# Side-chain changes at the interface between a minibinder and a Chloroflexota kinase

The target was a serine/threonine protein kinase from Chloroflexota.

Target sequence: MTPTGGPSPTPLFGLPATSSASLATTTPVLNLNAPRIEFFTTDVLSVAPGDTLNLYWSTRNTTSANIYRLERGIRNQLWRVDADGSLSVPTRSSDRGTVEFLLSVGDGSQTTEQVLTIPVACPDTWFFQPAPNDCPAGPARETVLIEQPFERGRMLYVQESNLVYVLFNDGFTPSWIVLENRYNPATDAESEPSFVPPEGFYQPVRQLGFVWRGNDVVRNRLGLGIQPDANVQGFIQSANTADGDTTLYLASSDGSVLQLLPEGSQCRSSPRRSA

Starting binder sequence: MSYVRVLKLFKKKDGVFIVLEIIDENGKKKARLVAKLKGRPEELKGKKPIFTLDVKRKVLEKYPETVEKAKKLVLEIAKKEKIKVKGVELEVLD

This is the structural model for those sequences.
Amino acid sequence: MTPTGGPSPTPLFGLPATSSASLATTTPVLNLNAPRIEFFTTDVLSVAPGDTLNLYWSTRNTTSANIYRLERGIRNQLWRVDADGSLSVPTRSSDRGTVEFLLSVGDGSQTTEQVLTIPVACPDTWFFQPAPNDCPAGPARETVLIEQPFERGRMLYVQESNLVYVLFNDGFTPSWIVLENRYNPATDAESEPSFVPPEGFYQPVRQLGFVWRGNDVVRNRLGLGIQPDANVQGFIQSANTADGDTTLYLASSDGSVLQLLPEGSQCRSSPRRSA
Amino acid sequence: MSYVRVLKLFKKKDGVFIVLEIIDENGKKKARLVAKLKGRPEELKGKKPIFTLDVKRKVLEKYPETVEKAKKLVLEIAKKEKIKVKGVELEVLD
Repeated sequence: MTPTGGPSPTPLFGLPATSSASLATTTPVLNLNAPRIEFFTTDVLSVAPGDTLNLYWSTRNTTSANIYRLERGIRNQLWRVDADGSLSVPTRSSDRGTVEFLLSVGDGSQTTEQVLTIPVACPDTWFFQPAPNDCPAGPARETVLIEQPFERGRMLYVQESNLVYVLFNDGFTPSWIVLENRYNPATDAESEPSFVPPEGFYQPVRQLGFVWRGNDVVRNRLGLGIQPDANVQGFIQSANTADGDTTLYLASSDGSVLQLLPEGSQCRSSPRRSA
Repeated sequence: MSYVRVLKLFKKKDGVFIVLEIIDENGKKKARLVAKLKGRPEELKGKKPIFTLDVKRKVLEKYPETVEKAKKLVLEIAKKEKIKVKGVELEVLD
């Protein structure tokens, strides 16, 4: 008889022993004086990288225990602890996938061990897929984005932060910069009317134009606009990298996600998939 | 409506641990709570011990009514197991 297709049973707790090997004829006699682990557990189902978590344990026939942090199966960090208790342990902002702890008890002649594996999870979700390996620094923020492609890059105005990002694809450093928008429509011209671009090219206007006209490096590196600017409602979101630096992700009007790596080091464009 | 259930009770000469689990209205496991006696017997000098119920702040914020039910359940278990305690205090963790 095969089992029904119902949900999988809840693991370990509250269930009888295994569906096999519980028969007495093959089961070794239990040594009641041997070291035993009653439980080794945690207060979380998952942990965000860099957060602490609490371990709880109880043992029998021992006076003390050892807890190790495991990394790729290697015992890296040791806490010498009582036979029963609790311990707050850190995780690193660089932790990914899982964190593992080993509880080891014994007197040198016999050792009993149990591994506890805790998934690493991000507290927020990314606005795009596939998700980066890093966790978001916070929830995505929706904002108006004004974007214009240029001969050698693009510019984006982010309304929520009042910042103008300039992304270069000319192979020189920095690959991107950010400037505070200083355009004032009450006092500043939207464009330079005496400049007439060649056919097929566009002078940037308003916020983007003010930066472009006012910054020789920006203007010389980017060249001319190759399309008019576009207004979109999009998302921004950042991540702290393992090094503590920040990576910024911006929605693009072309449906891609722009990735701005720390300190202007690189910028990339990737197709966006809805989250 | 979410609820709390007992997963394990471990009663030893020097301690008691109660592991509880929060289950949401869809039957999904959402969190674990651990109650333990605060202080060693020698440190109590005859005073009644207190259970601490460890709870992450985010869990308390999301399931405050269920956490309160968990405190009551710990007290019910203590009475049933004849463990004389002063009460149950939350230990809120980050």

All structures, and the effect of every sequence change, were inferred from computational predictions rather than measured.

## The binder's second and third strands

The first swap, A31V, altered a binder alanine that only grazed target Leu45. When assessed, the variant was predicted to perform much like the starting design, which remained the running best. Val31 brushed target Asp43 and Leu45, and binder Phe17 gained contact with target Asp84. The extra methyl groups apparently buried too little surface to matter.

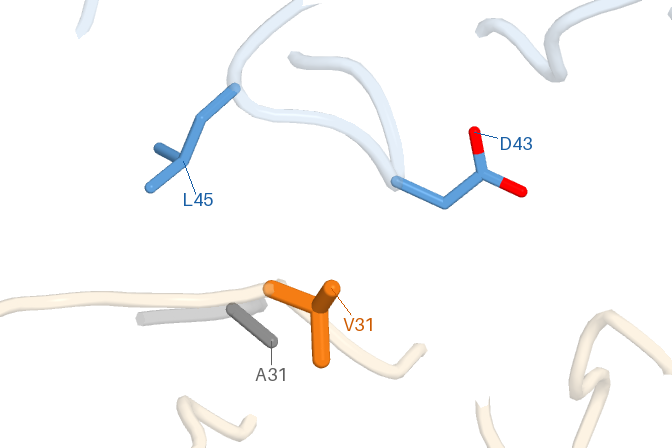
The A31V swap beside target Asp43 and Leu45, with the old side chain in gray, the new one in orange and target residues in blue. In every panel, a dashed line is a polar contact in that particular model; the discussion ignores those that don't recur across predictions.

F17V replaced a ring on the binder's second strand that rested against target Phe39. According to the prediction, this variant bound worse than the running best. It could not be placed reliably on the target, perhaps because valine was too short to replace the contact between aromatic rings.

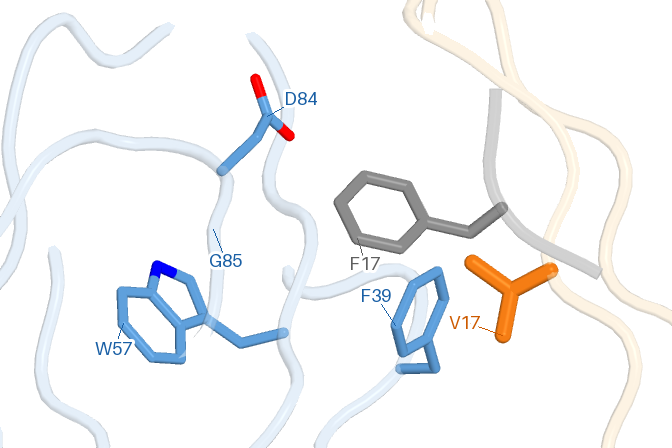
The F17V swap with target Phe39, Trp57, Asp84 and Gly85.

The next variant combined L7R, F17Q and D54S. Binder Leu7 had made no consistent contact, Phe17 had met target Phe39, and Asp54 had lain against target Tyr56 and hydrogen-bonded to it. Predicted engagement with the target faded. No dependable arrangement emerged, and although the loss of either the ring or the carboxylate was a plausible cause, their effects could not be separated.

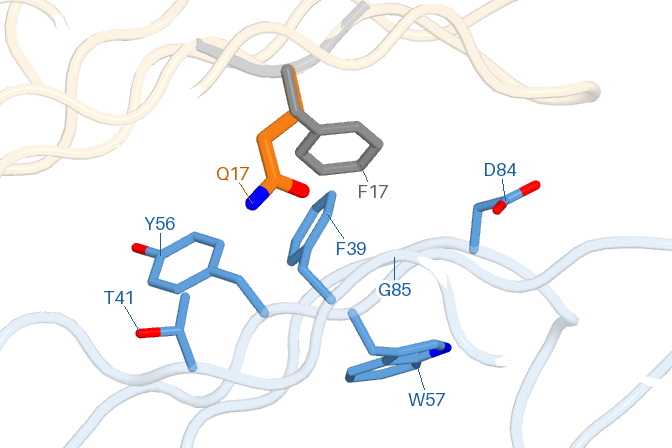
F17Q, with the variant laid onto the earlier design's pose, near target Phe39, Tyr56 and Asp84.

K36S shortened a third-strand lysine that lightly touched target Tyr56 and Ser86. Carrying this swap, the binder was impaired in modelled binding relative to the running best. Its position became uncertain, a result that the lysine's faint contacts did not explain.

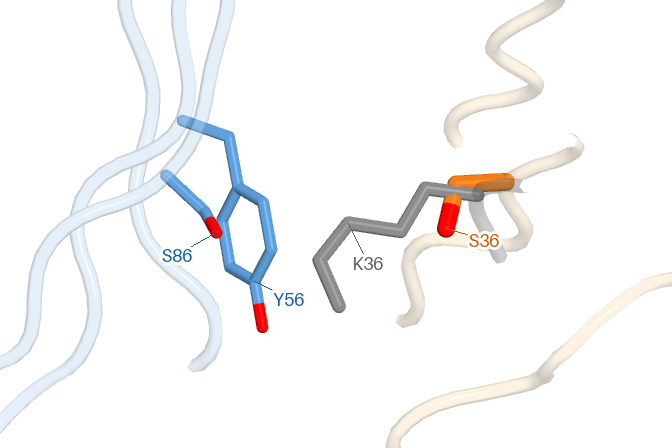
The K36S swap with target Tyr56 and Ser86.

F17A, D54N and L93I together altered the binder's ring at target Phe39, its hydrogen bond to target Tyr56, and a leucine that skimmed target Asp43, Asn54 and Tyr56. In this variant, computed recognition of the target was poorer than in the running best. No reliable complex was obtained. Removal of the ring was a likely contributor, given F17V, but the other swaps may have shared the cost.

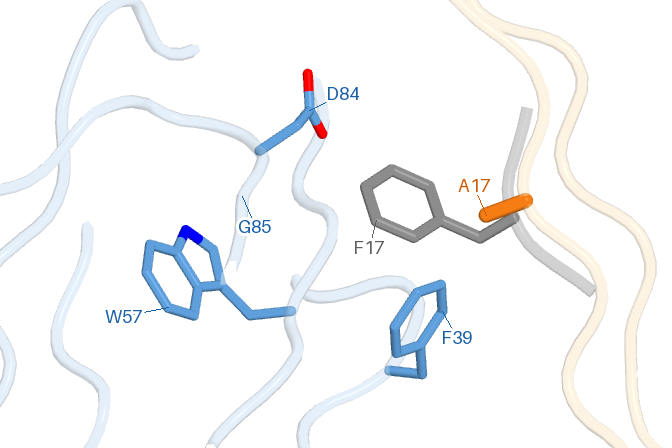
The F17A swap with target Phe39, Trp57, Asp84 and Gly85.

## Contacts with target Glu38, Thr41 and Asp84

F10Y added a hydroxyl to a first-strand ring that lay against target Glu38 and Phe39. On assessment, the binder was predicted to underperform the running best. Its placement was unresolved, suggesting that this site accommodated a longer, more polar ring poorly.

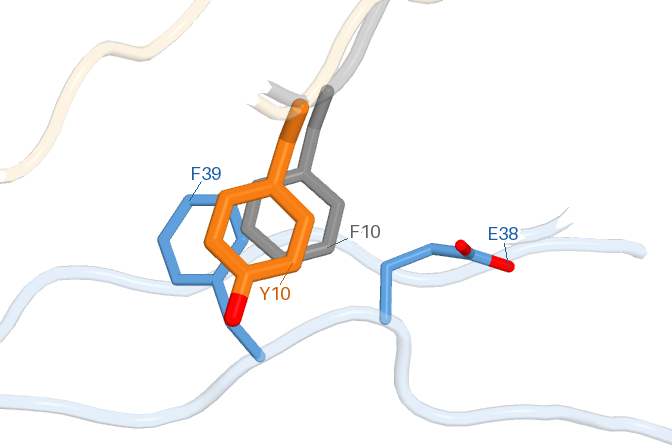
The F10Y swap with target Glu38 and Phe39.

R32M removed a third-strand arginine that hydrogen-bonded to target Thr41. The prediction had this variant binding less well than the running best. It found no convincing position on the target, possibly because methionine, although long and flexible, cannot donate the arginine's hydrogen bond.

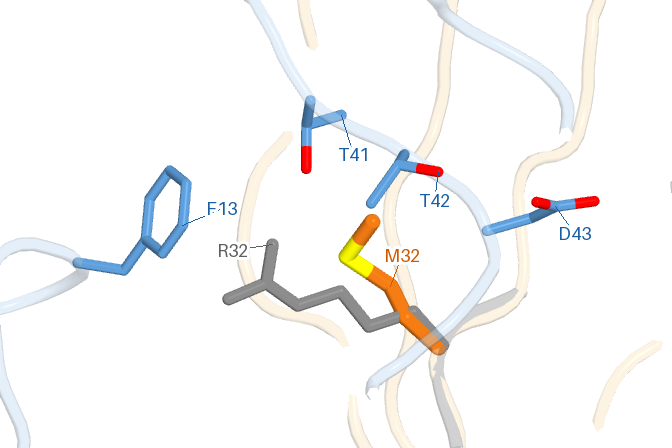
R32M, with the variant laid onto the earlier design's pose, near target Thr41, Thr42 and Asp43.

K12D reversed the charge of a first-strand lysine that hydrogen-bonded to the backbone of target Thr59 and formed a close salt bridge with target Asp84. The variant's modelled engagement weakened. Its contacts could not be assigned, but an aspartate would probably have lost both bonds and been repelled by Asp84.

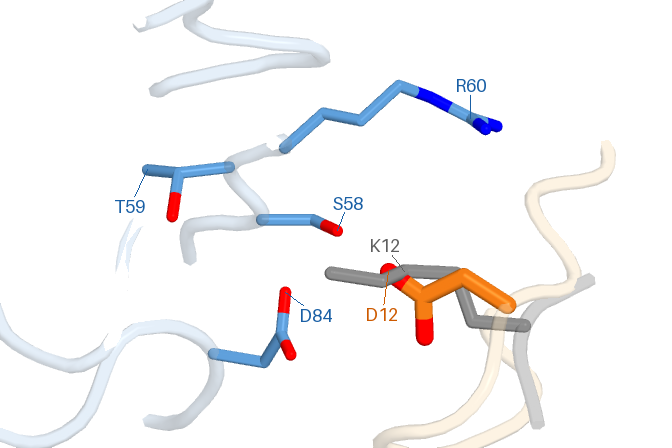
K12D, with the variant laid onto the earlier design's pose, near target Thr59, Arg60 and Asp84.

## The nonpolar surfaces of target Phe39, Leu45 and Tyr56

F17W, K30L and V34I were introduced together. Binder Phe17 had contacted target Phe39, Lys30 had grazed target Leu45, and Val34 had sat against target Tyr56. With these swaps the binder was improved in predicted binding, and it became the running best.

The binder shifted, and Trp17 reached both Phe39 and Asp84 of the target, while Leu30 and Ile34 kept their predecessors' contacts. The backbone of binder Lys11 also gained a hydrogen bond to target Arg60. The broader indole ring may have covered the target more fully, although no swap could be credited alone.

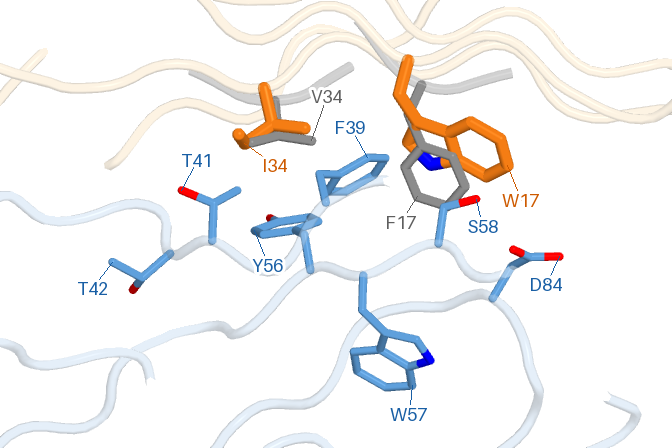
The F17W and V34I swaps with target residues including Phe39, Tyr56 and Asp84.

K11L, E21D and K29L followed. Binder Lys11 had supplied the backbone bond to target Arg60, while Glu21 had touched target Leu45 faintly and the loop residue Lys29 had touched it more fully. Predicted recognition of the target fell below that of the running best. In the shifted complex, Leu29 still met Leu45, but Leu11 and Asp21 had no stable partners. Because leucine retains the backbone groups of lysine, the bond to Arg60 was probably lost through repositioning.

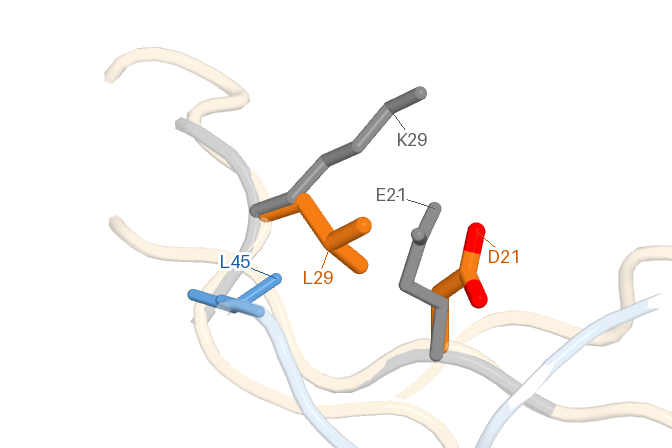
K29L and E21D near target Leu45, with the old binder laid onto the new pose.

F10V, W17Y and I34S reduced the binder side chains that had covered target Glu38 and Phe39, Phe39 and Asp84, and Tyr56, respectively. Once assessed, the variant was predicted to underperform the running best by a wide margin. It had no well-defined position. Shrinking all three at once may have removed too much nonpolar surface, but this did not establish the effect of any one swap.

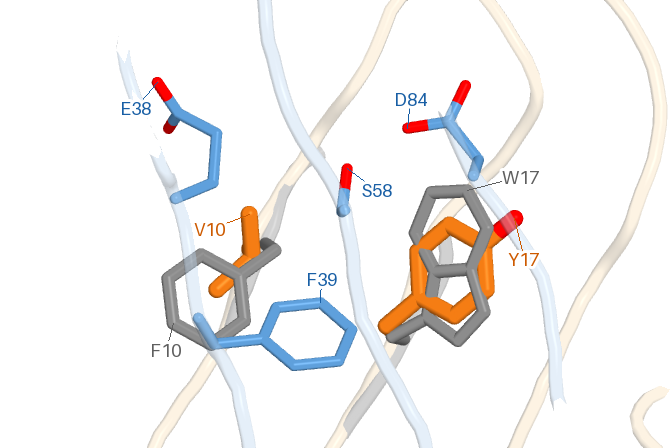
F10V and W17Y, with the variant laid onto the earlier design's pose, near target Glu38, Phe39 and Asp84.

Another variant carried F10K, R32H and L93S. Binder Phe10 had adjoined target Glu38 and Phe39, Arg32 had bonded to target Thr41 and leaned on Asp43, and Leu93 had made only glancing contacts. According to the prediction, it bound far worse than the running best. No trustworthy complex resulted. A charge beside Phe39 and a shorter reach toward Thr41 could both have contributed.

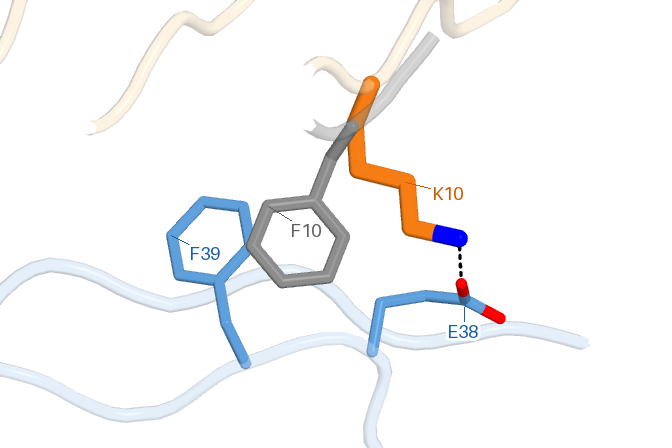
The F10K swap with target Glu38 and Phe39.

V19I lengthened a second-strand valine that only just reached target Thr41. Predicted engagement intensified, and the variant became the running best. As the binder resettled, Ile19 came against target Phe39, and binder Arg32 gained a hydrogen bond to the backbone of target Thr42. The added carbon probably filled space beside Phe39 while preserving the β-branching that suits a strand.

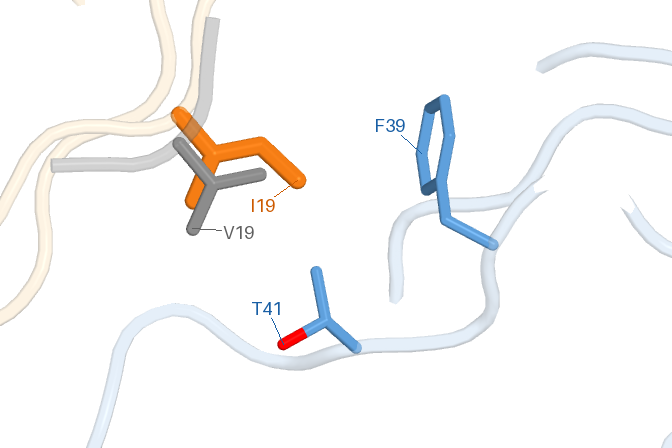
The V19I swap with target Phe39 and Thr41.

## The target's acidic side chains

K56N changed a fourth-strand lysine that ran along target Asp43 and Val44 and hydrogen-bonded to the backbone of target Thr52. Carrying it, the binder was impaired in computed binding relative to the running best. Asn56 retained only the Val44 contact, and binder Lys29 left target Leu45. Gains elsewhere, including a salt bridge from binder Lys58 to target Asp51, apparently could not replace a long, positive side chain beside the acidic loop.

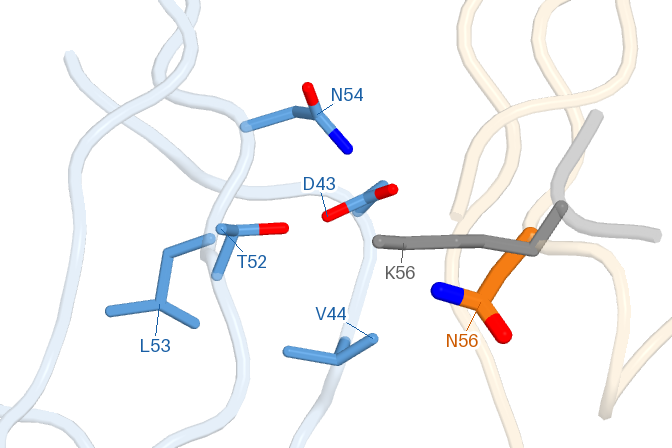
The K56N swap with target residues including Asp43, Val44 and Thr52.

F10V was then made alone, removing the binder's ring next to target Glu38 and Phe39. Modelled recognition improved over the running best, and the swap was carried forward. Val10 kept both contacts, binder Lys8 formed a salt bridge with Glu38, and binder Lys12 settled against target Asp84. Hydrogen bonds from binder Lys36 to target Ser86 and from binder Lys56 to target Thr52 were lost. The compact valine may have left room for the new charge pair while still covering Phe39. Its earlier poor showing therefore probably reflected the accompanying swaps or the different background.

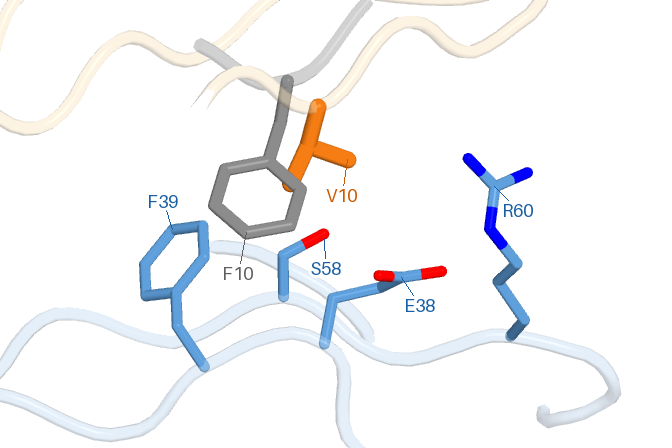
The F10V swap with target Glu38, Phe39, Ser58 and Arg60.

A31Y enlarged the binder alanine at the fringe of target Leu45. On assessment, the variant was predicted to perform about like the running best, and it was not retained. Tyr31 lay against target Asp43 and Val44 and hydrogen-bonded to Asp43, whose backbone also paired with that of binder Arg32. Binder Lys56, however, lost its close contact with Asp43, so gains and losses may have cancelled.

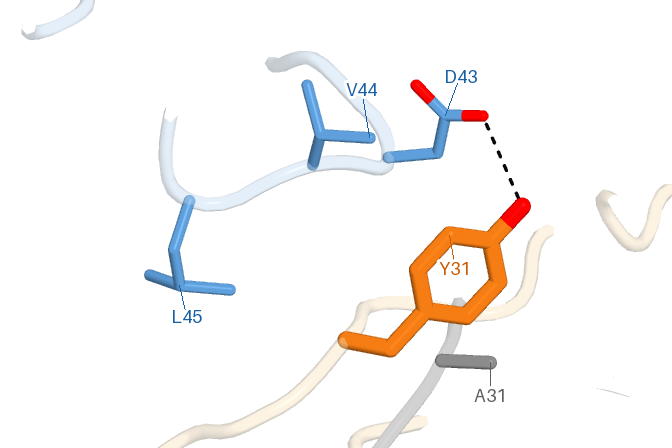
The A31Y swap with target Asp43, Val44 and Leu45.

K12R, E21L and L93K were made together. Binder Lys12 had bridged target Thr59 and Asp84, Glu21 had by then no regular partner, and Leu93 had skimmed target Asp43, Asn54 and Tyr56. According to the prediction, this variant bound far worse than the running best. Arg12 kept the hydrogen bond and salt bridge but no longer fitted closely against Asp84. Leu21 had no steady contact, Lys93 brushed only Asn54 and Tyr56, and the salt bridge from binder Lys8 to target Glu38 disappeared. These modest changes did not fully explain so large a decline.

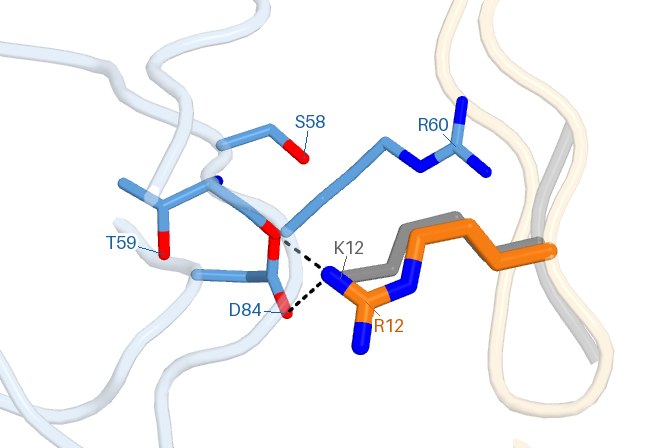
The K12R swap with target Ser58, Thr59, Arg60 and Asp84.

## The interface as a whole

The best design overall carried F10V, F17W, V19I, K30L and V34I. Its interface was modelled with confidence, and it was predicted to bind far better than the starting design.

Final binder sequence: MSYVRVLKLVKKKDGVWIILEIIDENGKKLARLIAKLKGRPEELKGKKPIFTLDVKRKVLEKYPETVEKAKKLVLEIAKKEKIKVKGVELEVLD

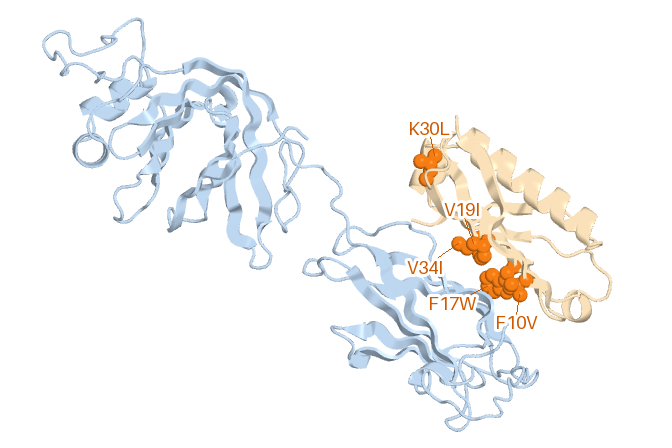
The final complex, with the target in pale blue, the binder in pale orange and side chains that differ from the start as orange spheres.

The predictions favored a nonpolar cluster around target Phe39, formed by a compact valine at binder position 10, a large aromatic residue at 17 and isoleucine at 19. Target Tyr56 was met by binder Ile34 and the hydrogen-bonding Asp54, although neither position was varied alone. Around these contacts, the favored binder side chains were long and positive: Lys8 at target Glu38, Lys12 at target Asp84 and Thr59, Arg32 at target Thr41 and Thr42, and Lys56 at target Asp43.

The predictions argued against a small residue at binder position 17, tyrosine at 10, an acid at 12, methionine at 32, and shortening Lys36 or Lys56, while extra bulk at 31 brought no clear benefit. Overall, they favored a binder with closely fitted hydrophobic side chains over Phe39, bordered by basic residues able to reach the target's carboxylates and backbone.